# Substitutions in a nanobody against a SocA-like Panacea domain protein

The target was an antitoxin SocA-like Panacea domain-containing protein from Alphaproteobacteria, and the binder was a 123-residue nanobody.

Target sequence: MYGYKERKAAQVAAFFAQKEQGSINVLKLAKLLYLTERESMMRFDEPMFFDRLVSMDHGPVTSIALNQVNGLSQSTYWDAYIVGRTGYDINSLEGLAAESLNELSKADLRILEDLWNLFGAMSQYQLRDWTHANCPEWENPHGSSEPIPHDRVFKFLGKEHADLLSEAVLAYRAKAQMLEASC

Starting nanobody: QWQLVESGGGLVQAGGSLRLSCTASGFTISPYILGWYRQTAGNEREWVAFINSRGWTLYADSVKGRFTISRDNAKNTVYLQMNSLKPEDTAVYYCAAIPFSPQYGPSGSQIYWGQGTPVTVSS

Modelled complex:
Amino acid sequence: MYGYKERKAAQVAAFFAQKEQGSINVLKLAKLLYLTERESMMRFDEPMFFDRLVSMDHGPVTSIALNQVNGLSQSTYWDAYIVGRTGYDINSLEGLAAESLNELSKADLRILEDLWNLFGAMSQYQLRDWTHANCPEWENPHGSSEPIPHDRVFKFLGKEHADLLSEAVLAYRAKAQMLEASC
Amino acid sequence: QWQLVESGGGLVQAGGSLRLSCTASGFTISPYILGWYRQTAGNEREWVAFINSRGWTLYADSVKGRFTISRDNAKNTVYLQMNSLKPEDTAVYYCAAIPFSPQYGPSGSQIYWGQGTPVTVSS
Repeated sequence: MYGYKERKAAQVAAFFAQKEQGSINVLKLAKLLYLTERESMMRFDEPMFFDRLVSMDHGPVTSIALNQVNGLSQSTYWDAYIVGRTGYDINSLEGLAAESLNELSKADLRILEDLWNLFGAMSQYQLRDWTHANCPEWENPHGSSEPIPHDRVFKFLGKEHADLLSEAVLAYRAKAQMLEASC
Repeated sequence: QWQLVESGGGLVQAGGSLRLSCTASGFTISPYILGWYRQTAGNEREWVAFINSRGWTLYADSVKGRFTISRDNAKNTVYLQMNSLKPEDTAVYYCAAIPFSPQYGPSGSQIYWGQGTPVTVSS
């Protein structure tokens, strides 16, 4: 997906895994990654790492990062932060210093800390249930997966110009596509 | 100025009950997701309960069946009814308001925390 900030997404995943002693349940991580995008859209009118948003049976997800977490799509960026999956747990690289999360601005870190303060004590199932009840942009896909358009998220967040904000996401992806083609 | 003020804390014997209240001033709670948290010295805050604007509730396993969260939008207040209290429920209790939309709060996206009310459960 053009505009996806892969290194930043990997650092977000590592942040949450380190809050759980370097190993975090994959369902819990998937919900926290989605809530990170959603909170960035709430506070700053744009997603944090520009992933694809999708409704699945167990709640909304960021689908590119979820595939990378599950080992279905790998890169050296993820290997610098995430060493793999053991059963249902995702493991961060040992010894990561806070300074190594350099794609995360102070504003980004504030979002991540706030989300951990709200949800870090929840189980993966409690957090899933929370997203079902409190993310109305999610629609039950009945065993499938369904895209969640950014304008739908912005609309449920109460943004008066949800269509323009969604167009800004598309414009960013188009710009990223142009820059990638000229390399 | 925006405030969340908890009240109703105090000393109670094990097996007793307390009702905590958290009243908002400077904003209306109706669009917010409201929560209760608790904290003991030297530990991170522990989530206790949530209630959303439509009345959906979720409880931590340690309090399920004993605690009830409720809201009264007309009084701008969220409650925590705590029954069958145990010594391990001893903590400072905080309420939180989670913004649903930036149009409903003075800071828009900021999570609001109360100052806390202490609860002590003696054996």

Residues are numbered sequentially along each chain, without an antibody numbering scheme. All structures and outcomes here were computed, and none was tested by experiment.

The site was mostly helical. Target L118, F119, M122 and W130 offered nonpolar surface, accompanied by polar Q126 and N134, to the nanobody's framework and binding loops (CDRs). CDR3 also reached target M42, R43, D114 and the stretch from L157 to K159. Each trial altered the current lead, the best design up to that point, beginning with the starting nanobody.

## CDR contacts around target L118, Q126 and W130

Trial 1 made L58Y/I98L. Binder L58 in CDR2 had rested on target Q126, and I98 in CDR3 on target L118. The variant was predicted to be a much worse binder than the current lead. It could not be placed reliably on the target, so its contacts were unknown. The bulk of tyrosine or the shifted branch of leucine may have spoiled the fit.

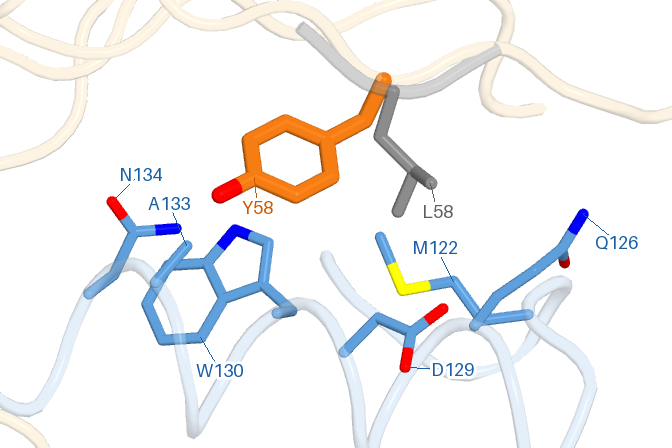
L58Y overlaid on the earlier pose near target Q126, D129 and W130, with the old side chain gray, the new one orange and target residues blue. Here and below, any dashes link polar atoms that lie close in one sampled model; a bond that most other predictions lack is treated as absent in the text.

Trial 2 introduced I33E/F50L. Binder I33 in CDR1 had touched target W130 and N134, while F50 in CDR2 lay against target F119, M122 and W130. The pair was expected to lower affinity sharply, and no dependable complex emerged. Placing a carboxylate against nonpolar surface costs it hydration, and leucine covers less area than phenylalanine, so either change could have been responsible.

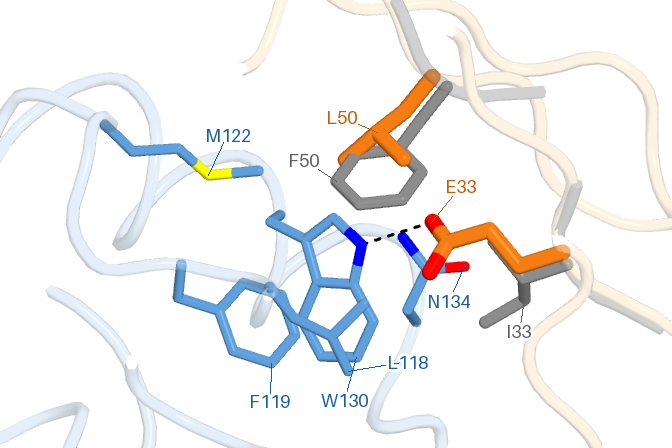
F50L and I33E beside target F119, M122, W130 and N134.

Trial 3 evaluated F50Y/I98V/I111N. Binder F50 had occupied the nonpolar patch, I98 had met target L118, and I111 had lain on target D114 and L118. This nanobody was modelled as binding far more weakly than the current lead, with an uncertain position. The added hydroxyl and amide may have been poorly suited to these surroundings, although the three effects could not be separated.

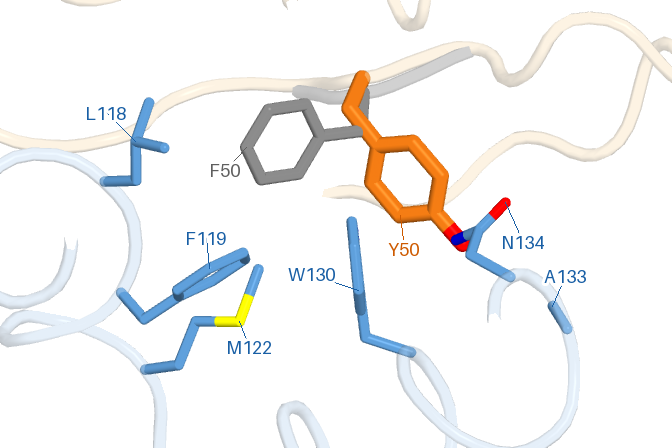
F50Y overlaid on the earlier pose, with target L118, F119, M122 and W130.

Trial 4 altered CDR3 with I98A/P99I/S109F, where the original residues had touched target L118, M42 and R43, respectively. The variant was a much poorer predicted binder than the current lead and had no trustworthy placement. Lost packing at 98, a loop freed from proline's constraint and crowding at 109 were all plausible causes.

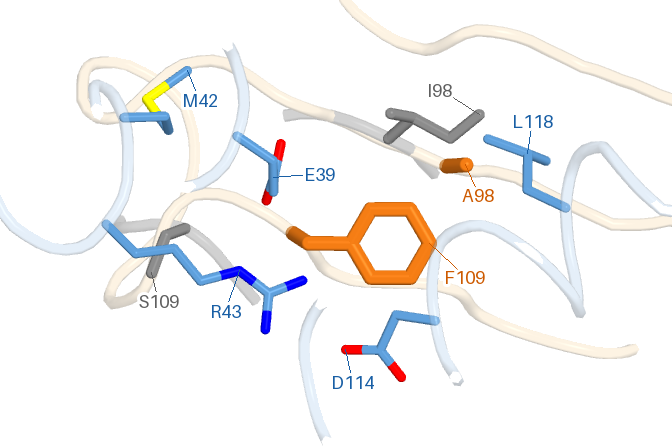
S109F and I98A with target M42, R43 and L118.

Trial 5 made L58V alone, shortening the side chain that met target Q126. The substitution was expected to lower affinity, and the binding geometry became uncertain. Valine is nonpolar like leucine but branches closer to the backbone, which suggested that reach or shape mattered here.

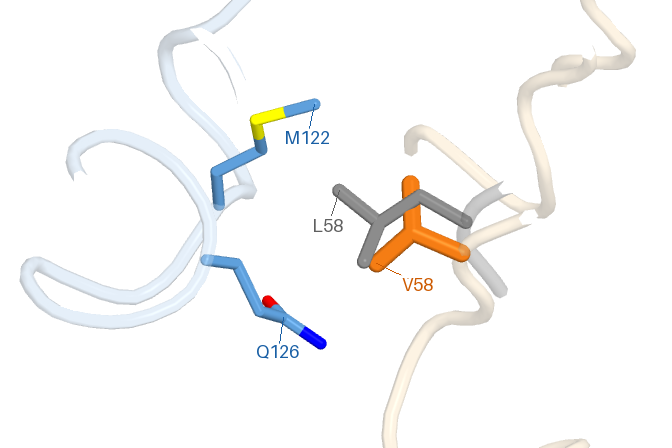
L58V near target M122 and Q126.

Trial 6 examined L58F/S109K, replacing the binder residues against target Q126 and R43. Computed binding was weaker than that of the current lead, again without a reliable arrangement. The ring may have fitted poorly, or lysine may have been repelled by target R43. The starting nanobody remained the current lead.

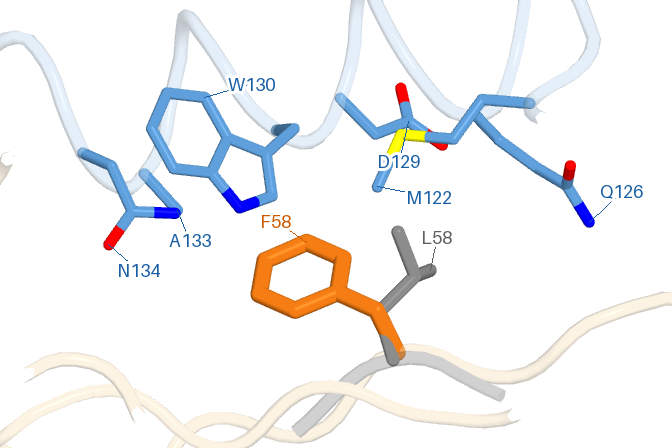
L58F among target Q126, D129, W130 and A133.

## CDR3 near target D114 and L157, and the CDR1 contact

Trial 7 combined P102A/I111F. Binder P102 had touched target M42 and K159, and binder I111 had touched target D114 and L118. The variant was predicted to be a better binder than the current lead, and both substitutions were carried forward. A102 formed a main-chain hydrogen bond with the backbone of target L157 and nestled against L157 and G158. F111 kept the earlier contacts and also reached target E39. Alanine has the backbone NH that proline lacks, and phenylalanine offers a broader surface, so either or both may have helped.

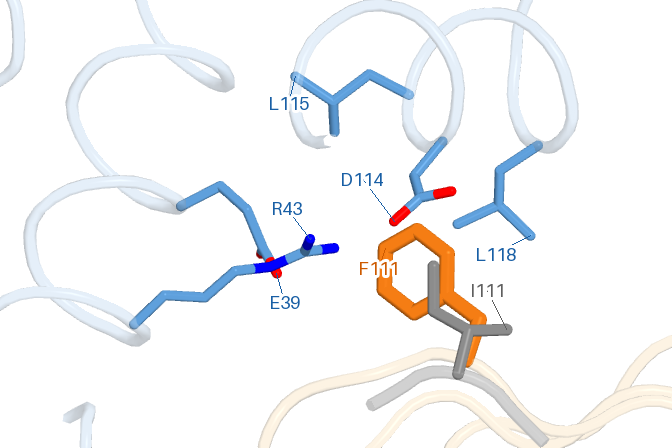
I111F with target E39, D114, L115 and L118.

Trial 8 made I33V/A102V/F111V. Binder I33 had contacted target W130 and N134, A102 had met L157 and G158, and F111 had spanned E39, D114 and L118. Together the substitutions were expected to leave affinity about intact, and the current lead was retained. V33 kept only target W130, V111 kept only L118, and V102 merely grazed its partners, without the hydrogen bond. These thinner contacts did not explain the level outcome.

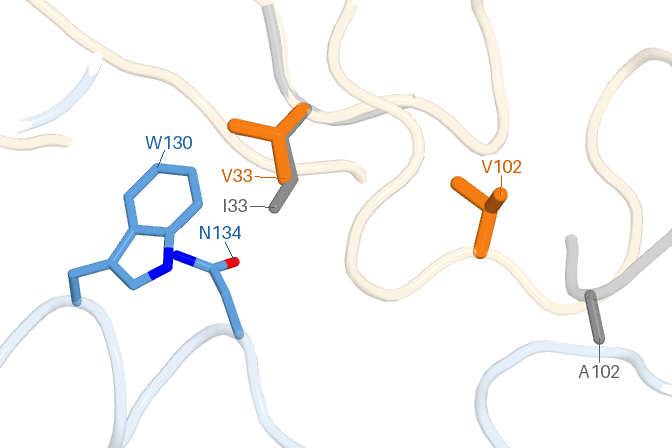
A102V and I33V with target W130 and N134, the earlier binder overlaid on the new pose.

Trial 9 evaluated I33L/S101R/F111W. Binder S101 had only brushed target M42 and L157, whereas I33 sat on W130 and N134, and F111 on E39, D114 and L118. This nanobody was modelled as binding more weakly than the current lead. L33 lost target N134, W111 lost E39, and R101 made only glancing contact with M42, F156 and L157. Poorer shape matching at 33 or 111 was possible, but trial 8 had tolerated the loss of the same contacts.

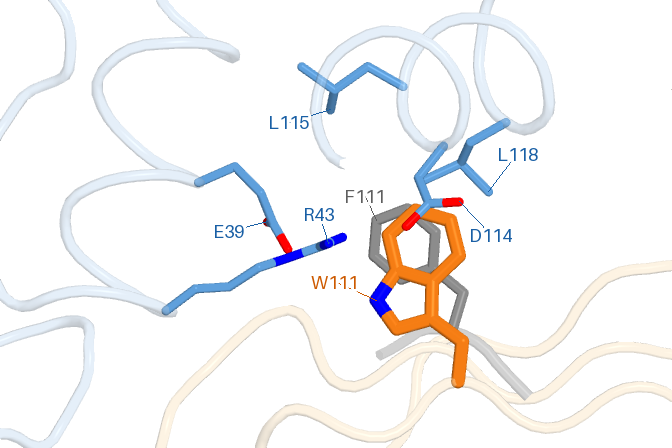
F111W beside target E39, D114 and L118.

Trial 10 introduced I98D/A102I, at the binder residues resting on target L118 and on L157 and G158. The variant was predicted to be a far worse binder than the current lead, and no credible bound structure resulted. Setting charged aspartate against a leucine was a likely penalty, although the bulky branch at 102 may also have contributed.

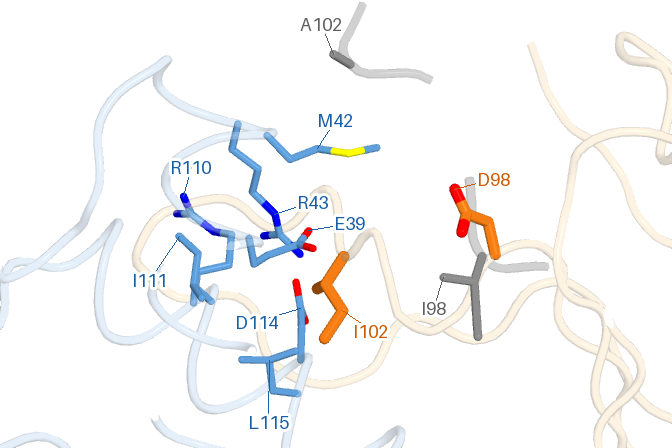
A102I and I98D overlaid on the earlier pose, with target E39, M42, R43 and D114.

Trial 11 made I33T alone, at the contact with target W130 and N134. It was expected to reduce affinity greatly, and it left the nanobody's position unresolved. Threonine is close in shape to the valine accepted within trial 8, so its hydroxyl, placed near the tryptophan ring, seemed a likelier problem than its size.

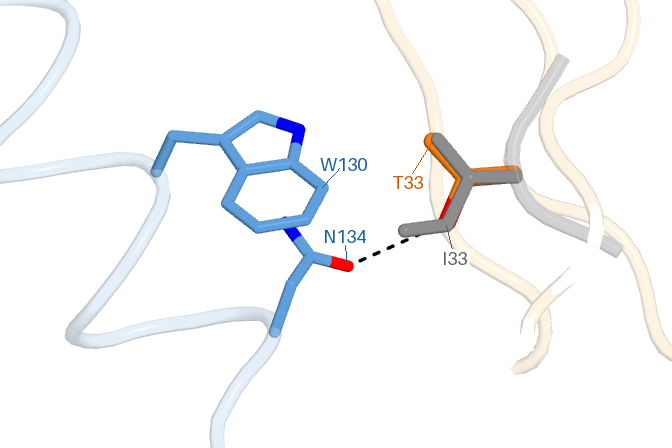
I33T next to target W130 and N134.

## The middle of CDR3 and target L157 to K159

Trial 12 tested S101I, where serine had lightly touched target M42 and L157. Computed binding was about as strong as that of the current lead, which was kept. Isoleucine only skimmed target M42, F156, L157 and G158, probably burying too little surface to matter.

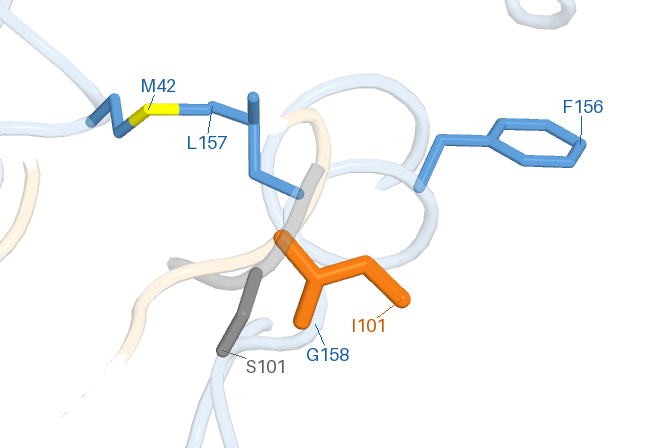
S101I with target M42, F156, L157 and G158.

Trial 13 isolated A102V. Alanine had lain against target L157 and G158, hydrogen bonded to the L157 backbone. The variant was a worse predicted binder than the current lead. Valine lost those interactions and retained only a faint contact with target M42, suggesting that its branched side chain hindered the close approach of the backbones. The accompanying substitutions in trial 8 may have offset this cost.

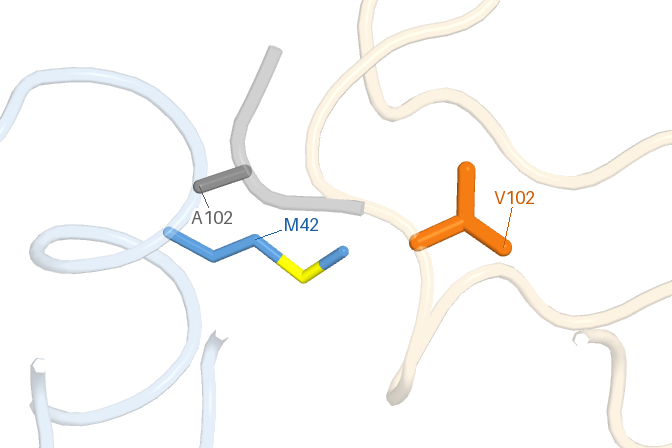
A102V near target M42, the earlier binder overlaid on the new pose.

Trial 14 made A102S at the same contact with target L157 and G158. It was expected to leave affinity essentially unchanged, and alanine was retained. Serine preserved the main-chain bond, also hydrogen bonded to the L157 backbone, and touched target M42 and K159. Elsewhere, the backbone of binder S109 gained a hydrogen bond to target R43. A small residue apparently suited 102, while the new bonds may only have replaced bonds to water.

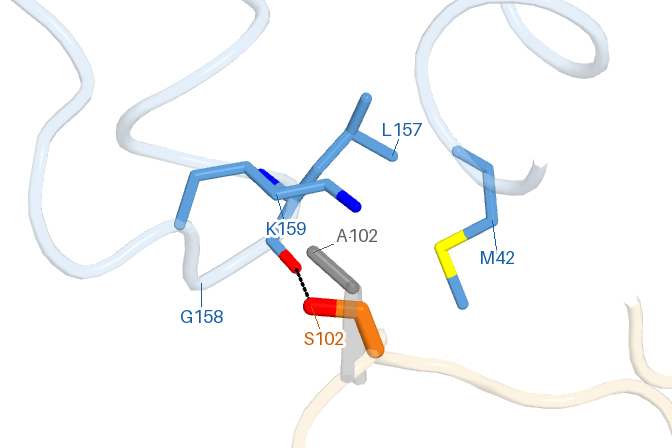
A102S among target M42, L157, G158 and K159.

## The target helix from R38 to R43

Trial 15 evaluated G105R, at a CDR3 glycine with no persistent target contact. This nanobody was predicted to bind far more strongly than the current lead and replaced it. R105 formed a salt bridge with target E39 and lay against M42, while binder W113 gained contact with target N117. Arginine probably suited the site because its long chain could cover methionine while delivering a positive charge to glutamate. That benefit apparently outweighed the nearby like charge of target R43.

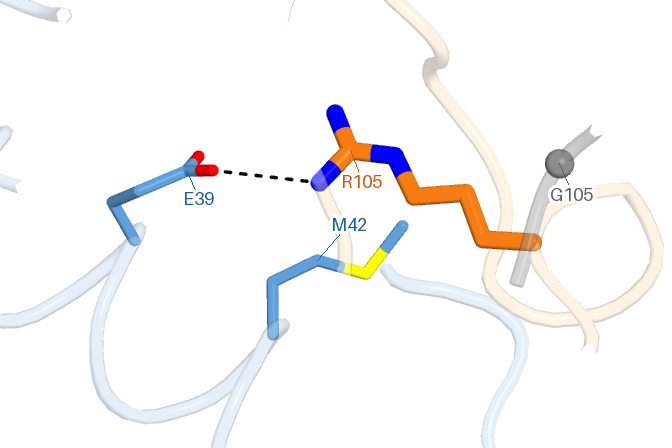
G105R with target E39 and M42.

Trial 16 introduced S109W. Serine had touched target R43 and hydrogen bonded to it through the binder backbone. The variant was modelled as a worse binder than the current lead. Tryptophan still touched R43 but lacked the bond. Binder F100 gained target R38, W130 and N134, whereas F50 lost target F119 and F111 lost target E39 and L115. Such scattered changes suggested that the large ring shifted the nanobody's seating.

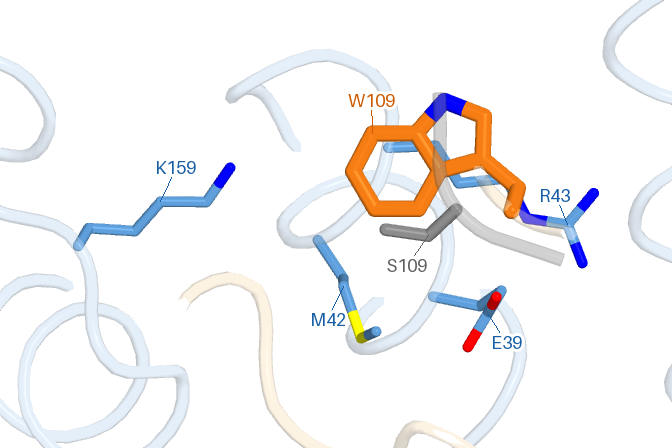
S109W near target E39, M42, R43 and K159.

Trial 17 made L58N/R105N, replacing the leucine on target Q126 and the arginine on target E39 and M42. The pair was expected to lower affinity steeply. N58 scarcely reached target D129, N105 held no lasting contact, and binder F50 lost target F119. Short, neutral asparagine could not reproduce the salt bridge, which probably accounted for part of the decline, but position 58 had also been sensitive on its own.

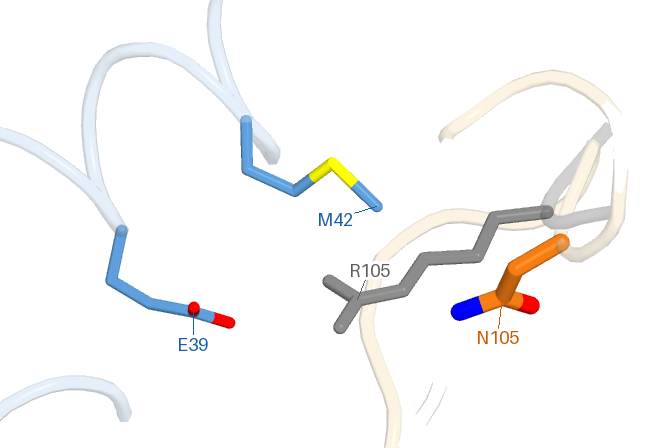
R105N with target E39 and M42.

Trial 18 examined I98V/F100N/S109R. Binder I98 had rested on target L118, F100 had only grazed M42, F156 and L157, and S109 had engaged R43. This nanobody was computed to bind more strongly than the current lead, and all three substitutions were kept. V98 still touched target L118, while R109 had no stable partner. N100 hydrogen bonded to target R38 and the backbone of N134, and binder S101 gained a bond to the target L157 backbone. Exchanging a loosely placed ring for a polar group with partners was a plausible explanation, although no variant isolated it.

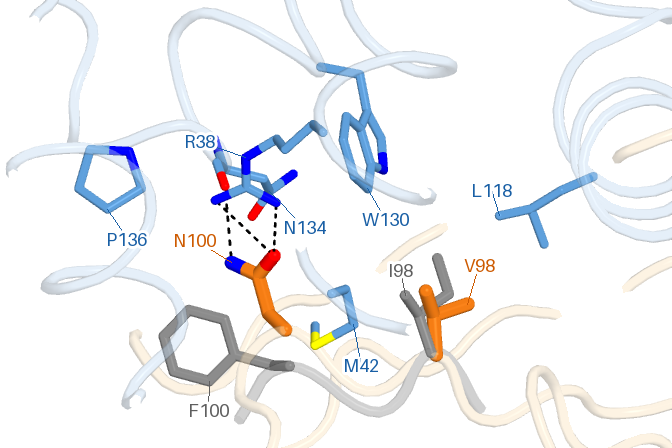
F100N and I98V with target R38, L118, W130 and N134.

## The interface as a whole

The trial 18 variant ranked highest overall. It carried I98V/F100N/P102A/G105R/S109R/I111F, had a confidently modelled interface and was predicted to bind far better than the starting nanobody.

Final nanobody: QWQLVESGGGLVQAGGSLRLSCTASGFTISPYILGWYRQTAGNEREWVAFINSRGWTLYADSVKGRFTISRDNAKNTVYLQMNSLKPEDTAVYYCAAVPNSAQYRPSGRQFYWGQGTPVTVSS

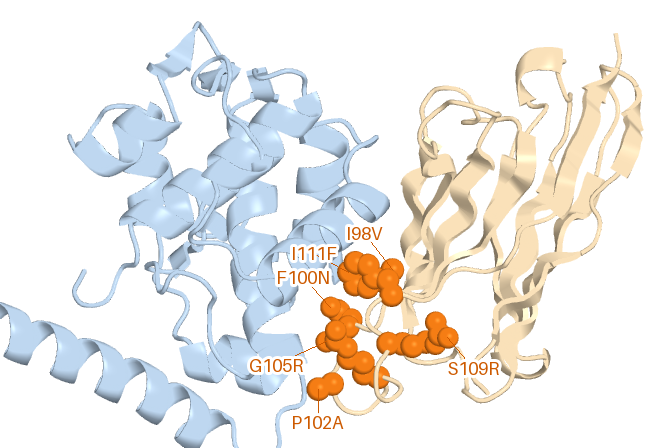
The final complex, with the target pale blue, the binder pale orange and side chains that differ from the start as orange spheres.

The predictions favored a nonpolar core. Binder F50 covered target L118, F119, M122 and W130, with Y37, V98, F111 and W113 also meeting L118, I33 and W56 meeting W130, and W47 and L58 meeting Q126. Leucine was preferred at 58, while 98 and 111 each accommodated more than one hydrophobic residue. Binder N52 and R54 supplied hydrogen bonds to target N134 and A133, although neither was varied.

In CDR3, the predictions most clearly favored arginine at 105, reaching target E39 across M42. They also favored a small residue at 102, alanine or serine, whose backbone could pair with target L157. Asparagine at 100, facing target R38, had support only in combination.

The predictions argued against threonine at 33, valine at 58 or 102, and tryptophan at 109, each tested alone. Less directly, the combined variants argued against introducing charged or polar groups at binder positions facing target L118 and W130.